The starting design is a nanobody that sits against the C-terminal helices and loops of a TPR repeat-containing protein from Roseobacteraceae. The target shown may be one domain of that protein. All structures here are computed, and each change in binding is a model's assessment of the interface, not a measurement.

Target: MIFAKANEPQEHIANALNENAVHLKAMGQYAEAEKLFRQALDINRATIGEAHPNYAIGLNNLAMVVKAQVRLDEAETLLRQALDITRATIGDGHPDYAIRLNNLAGVVKAQGRLDEAEPLFRQALDIDRATIGEAHPDYAIRLNNLAGVIQAQGRLAEAETLFRQALDIDRATIGDGHPDYATHLHNLAVLLVKLDRPEEARPMFVQALAIFQAILPADHPNIAGVENHIANLPPAAN

Starting nanobody: QVQLVESGGGLVQAGGSLRLSCAASGSSKDIDNMGWYRQAPGKQRELVAAIDLFGDTFYADSVKGRFTLSRDNAKNTVYLQMNSLKPEDTAVYYCNVGSGGFYWGQGTQVTVSS

Numbering is sequential along each chain, with no antibody scheme, so every residue numbered above 200 is the target's.

The nanobody's CDR2 covers one end of the site: D56 pairs with R202, F58 lies over V206 and Q207, and F54 touches I230 and A231. Framework residues Y37, L47 and W104 meet the helix around A210 and A214. N33 in CDR1 and N96 in CDR3 hydrogen-bond to Q213, while F102 reaches the loop at P217 and A218. Each mutant is made from, and compared with, the best design so far, called the working design.

What does D52→S do? This CDR2 aspartate rests against the target's V206.

Prediction: Binding is stronger, and S52 enters the working design. The serine only grazes V206 and I230, so the gain probably comes from removing a charge beside a hydrophobic surface, where it is poorly solvated.

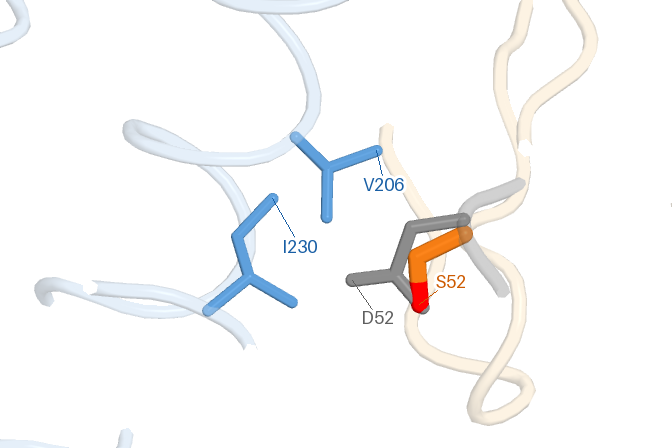
D52→S beside V206 and I230, with the old side chain in gray, the new one in orange and target residues in blue. In every panel, a dashed line is a polar contact in that particular model; some don't hold up in repeat predictions, and the text doesn't count them.

How does N33→V fare? The asparagine touches the target's L209 and has a backbone hydrogen bond with Q213.

Prediction: The mutation is very damaging, and the model cannot place the nanobody with confidence. Valine might seem a natural partner for leucine, but its branching close to the backbone, or its lack of a polar group, may suit this spot poorly.

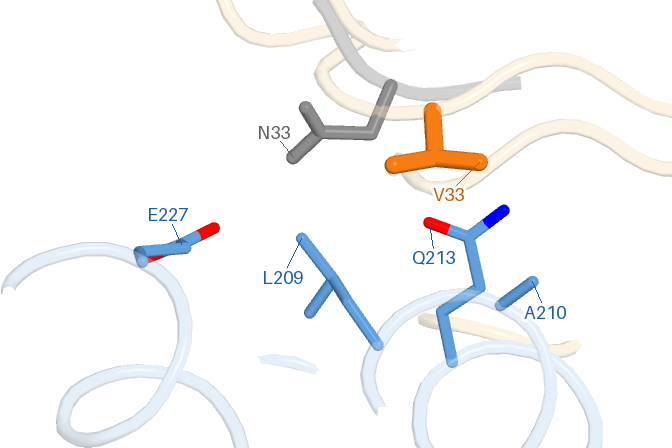
N33→V with the target's L209, A210, Q213 and E227.

What happens with F58→T? In the working design, this CDR2 ring spans the target's P203, V206 and Q207.

Prediction: Binding is much weaker, with no reliable pose. A threonine is probably too small to cover the stretch of helix that the ring does.

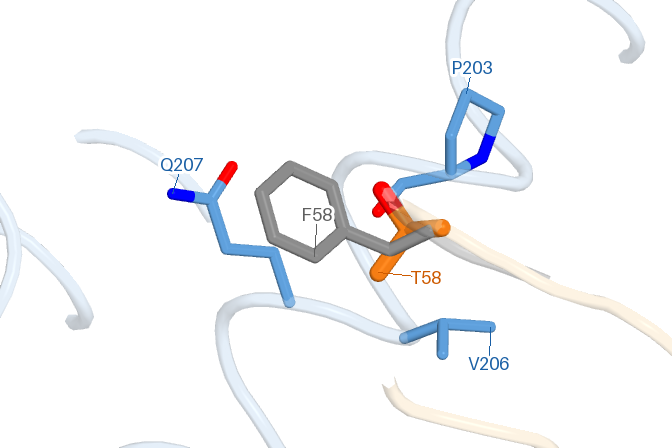
F58→T placed on the working design's pose, near P203, V206 and Q207.

What about N33→Q together with F54→R? N33 contacts L209 and Q213, and F54 lies against I230 and A231.

Prediction: The pair strengthens binding, and both mutations are carried forward. Q33 keeps the asparagine's contacts and, being longer, adds a hydrogen bond to the backbone of V206. R54 hydrogen-bonds to the backbone of I230, A231 and L233, where the target's last helix ends. Helix ends expose carbonyl oxygens that suit arginine, which may offset the like charge of nearby R202. Neither mutation is tested alone, so the credit cannot be divided.

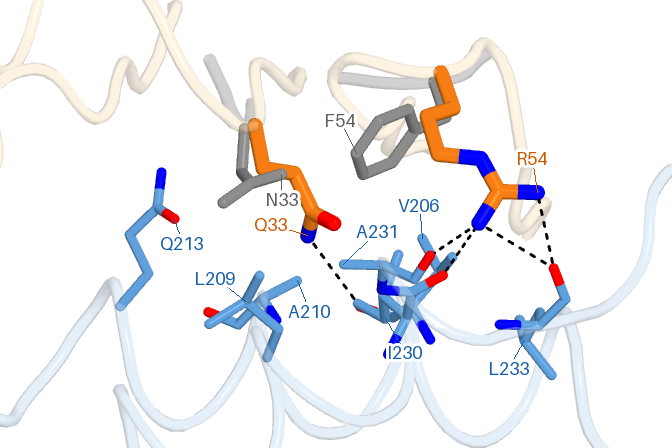
N33→Q and F54→R among V206, L209, A210, Q213, I230, A231 and L233.

How does the interface respond to A50→Y with N96→T? A50 in CDR2 makes only slight contact with the target's V206 and A210, while N96 hydrogen-bonds to Q213.

Prediction: Binding weakens sharply, and no dependable pose emerges. Tyrosine may be too large for the alanine's space, and threonine may fail to reach Q213. Either or both could be responsible.

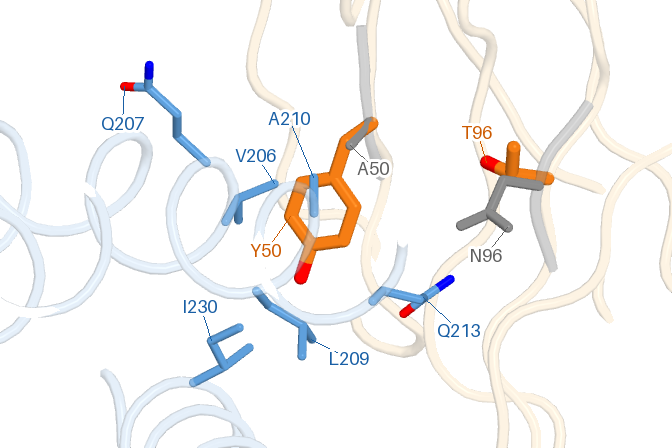
A50→Y and N96→T placed on the working design's pose, with V206, Q207, L209, A210, Q213 and I230.

What is the effect of D32→R? This CDR1 aspartate sits close to the target's E227, another negative charge.

Prediction: The swap is advantageous, and R32 joins the working design. The arginine lies along E227 and forms a salt bridge with it. Turning a repulsion into an attraction is the likely reason for the gain.

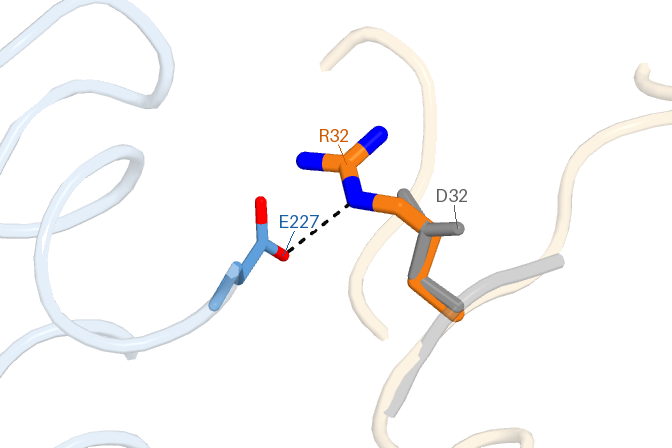
D32→R next to the target's E227.

What does G101→M do? This CDR3 glycine just brushes A218 in the target's loop.

Prediction: The mutation is tolerated, leaving binding about the same, and the working design keeps G101. Methionine also only brushes A218, so its bulk seems to find little to bury. Elsewhere, R32 loses its close packing against E227.

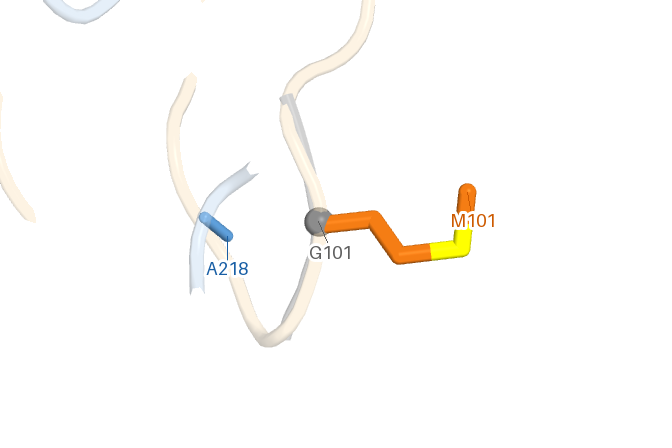
G101→M near the target's A218.

How does Q33→V turn out? The glutamine touches L209, hydrogen-bonds to the backbone of V206 and has a backbone hydrogen bond with Q213.

Prediction: Binding is far weaker. Valine contacts L209, A210 and Q213 and keeps the backbone bond with Q213, but loses the one to V206. Farther away, the nanobody's Y37 stops packing against A214, and F102 against L216 and P217. That missing V206 bond cannot be the whole story, since valine also fares badly against asparagine, which lacks it too. The branched side chain may disturb how the nanobody seats.

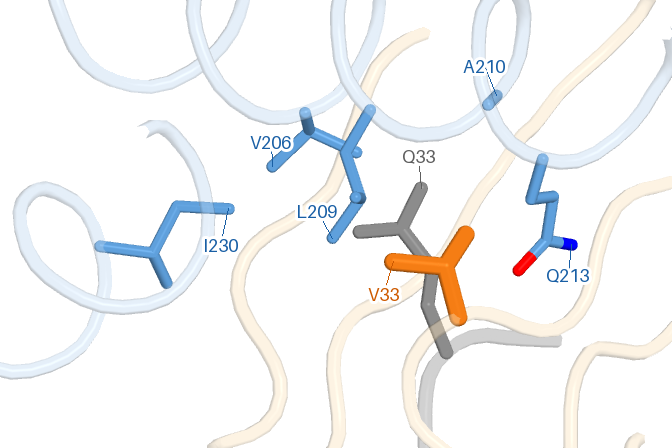
Q33→V with the target's V206, L209, A210, Q213 and I230.

What comes of combining R32→K and F58→S? R32 lies against E227 in a salt bridge, and F58 covers P203, V206 and Q207.

Prediction: Together they weaken binding. Lysine keeps the salt bridge but not the packing. Serine still touches the ring's partners and even gains a hydrogen bond to the backbone of P203, though it offers much less surface. The threonine result makes the lost ring a plausible cause, but the lysine may contribute.

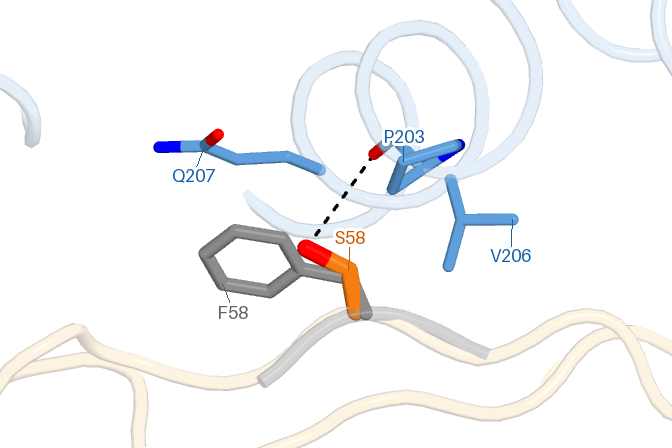
F58→S with the target's P203, V206 and Q207.

What happens with A50→W? The alanine is in marginal contact with the target's V206 and A210.

Prediction: This is severely damaging, and the model finds no convincing placement. Here the change at position 50 stands alone, and together with the tyrosine mutant it suggests there is no room for a large ring. A light contact need not mean an empty pocket.

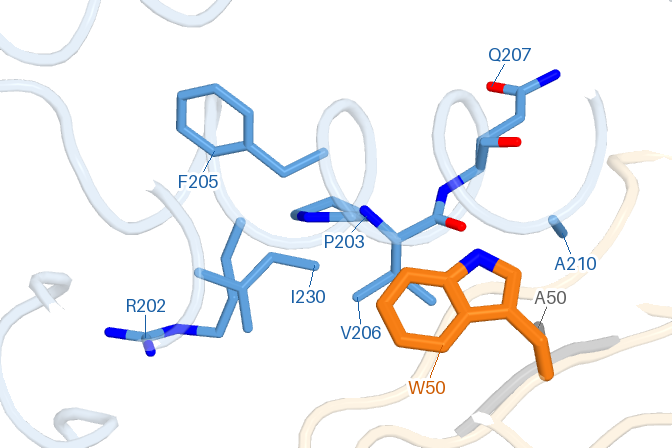
A50→W placed on the working design's pose, among R202, P203, F205, V206, Q207, A210 and I230.

How does D56→I fare? This CDR2 aspartate rests against the target's R202 and forms a salt bridge with it.

Prediction: Binding drops steeply, and the pose becomes uncertain. Isoleucine cannot pair with R202, which probably leaves that charge uncompensated close to the nanobody's own R54.

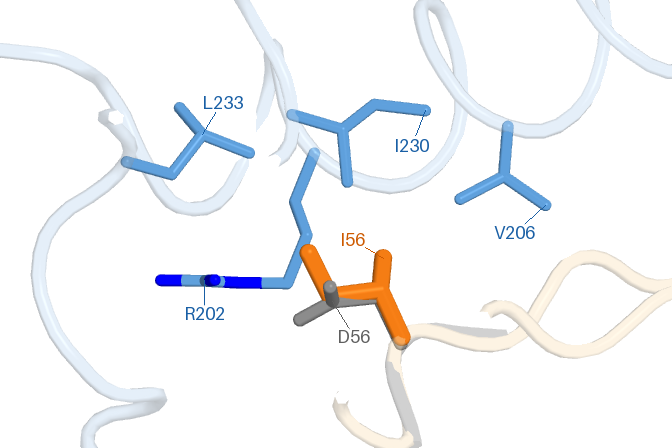
D56→I placed on the working design's pose, near R202, V206, I230 and L233.

What about F58→Y? The phenylalanine lies across the target's P203, V206 and Q207.

Prediction: Binding is essentially unchanged, and F58 stays. Tyrosine preserves the ring's contacts and adds a hydrogen bond to Q207, with no clear benefit. The ring itself appears to be what counts.

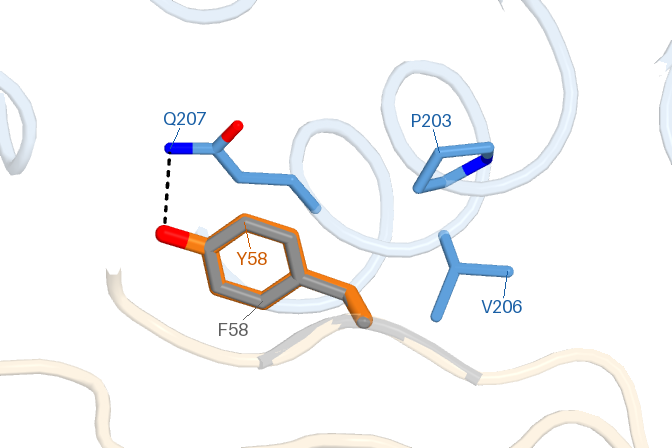
F58→Y with the target's P203, V206 and Q207.

What is the effect of I51→V? This CDR2 isoleucine has only a glancing contact with the target's V206.

Prediction: The mutation is tolerated but brings no gain, so I51 remains. Valine makes the same faint contact, suggesting that the extra carbon does little at the interface.

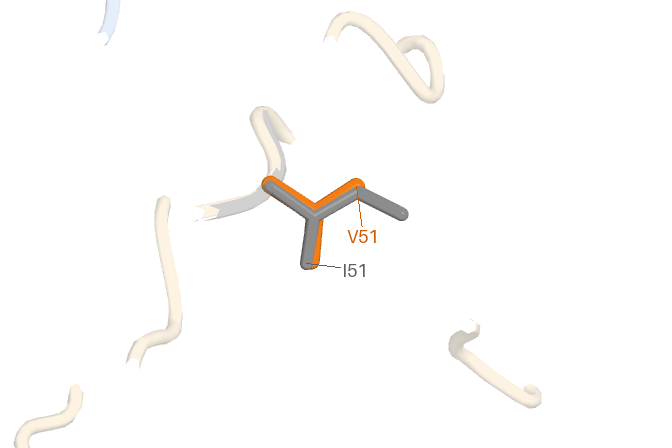
I51→V, with no target residue close enough to be drawn.

How does R32→Y turn out? The arginine packs against the target's E227 and pairs with its charge.

Prediction: Binding is much weaker. Tyrosine hardly reaches E227 and forms no salt bridge. The nanobody's Q33 gains packing against V206, while F102 loses its hold on P217. The missing positive charge is the likeliest cause, as bulk alone does not replace it.

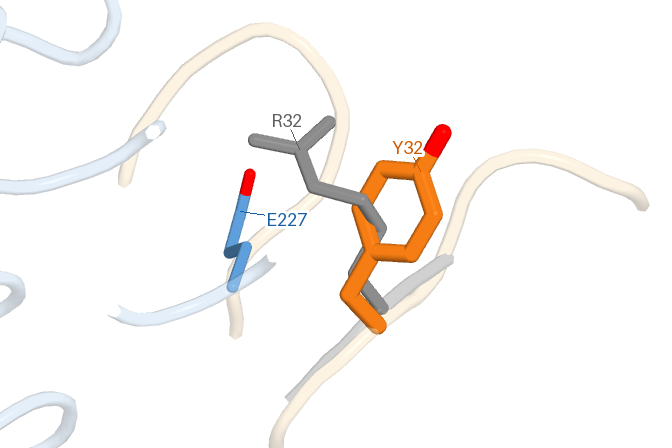
R32→Y beside the target's E227.

What does F58→E do? The existing ring covers the target's P203, V206 and Q207.

Prediction: It weakens binding greatly, leaving no trustworthy pose. Glutamate removes the aromatic surface and would put a charge against proline and valine, and both changes are probably unfavorable.

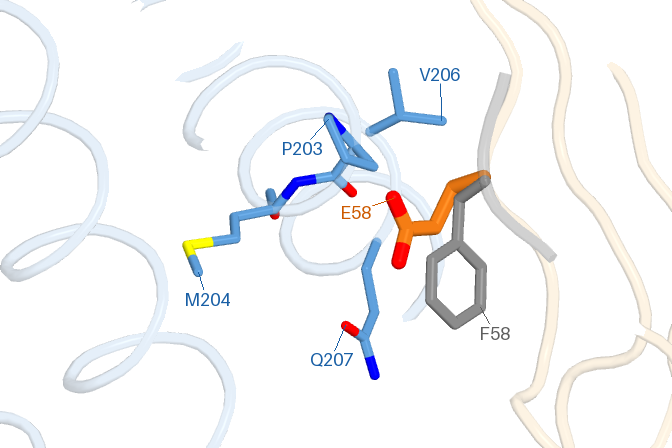
F58→E placed on the working design's pose, near P203, M204, V206 and Q207.

The best design overall carries D32→R, N33→Q, D52→S and F54→R. Its modelled interface is confident, and its predicted binding is far stronger than that of the starting nanobody.

Final nanobody: QVQLVESGGGLVQAGGSLRLSCAASGSSKDIRQMGWYRQAPGKQRELVAAISLRGDTFYADSVKGRFTLSRDNAKNTVYLQMNSLKPEDTAVYYCNVGSGGFYWGQGTQVTVSS

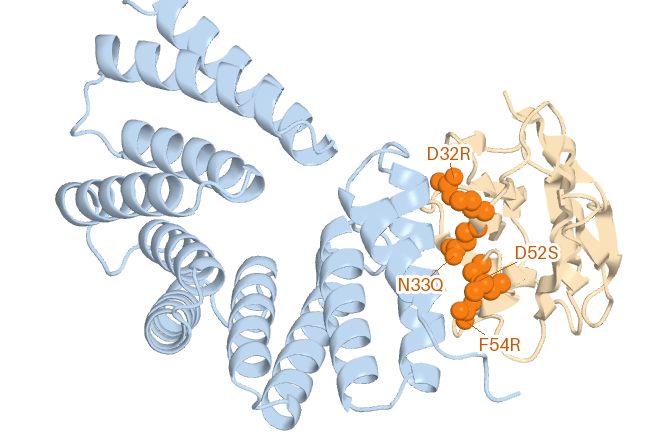
The final complex, with the target in pale blue, the nanobody in pale orange and the side chains that differ from the start as orange spheres.

So what does this target want from a binder? The predictions favor matched charges: a positive residue at nanobody position 32, with arginine the best supported, facing E227, and aspartate at 56 facing R202. They favor an aromatic ring at 58, phenylalanine or tyrosine, over P203, V206 and Q207. Beside V206, small residues do best, with alanine at 50 and neutral serine at 52. Glutamine at 33 and arginine at 54, both hydrogen-bonding to the target's backbone, are favored as a pair.

Y37, L47, F102 and W104 supply further packing, and N96 bonds to Q213, though none is varied on its own. The mutations tried at 51 and 101 make little predicted difference. The predictions argue against valine at 33, large rings at 50, aspartate or tyrosine at 32, isoleucine at 56, and small or acidic replacements for the ring at 58.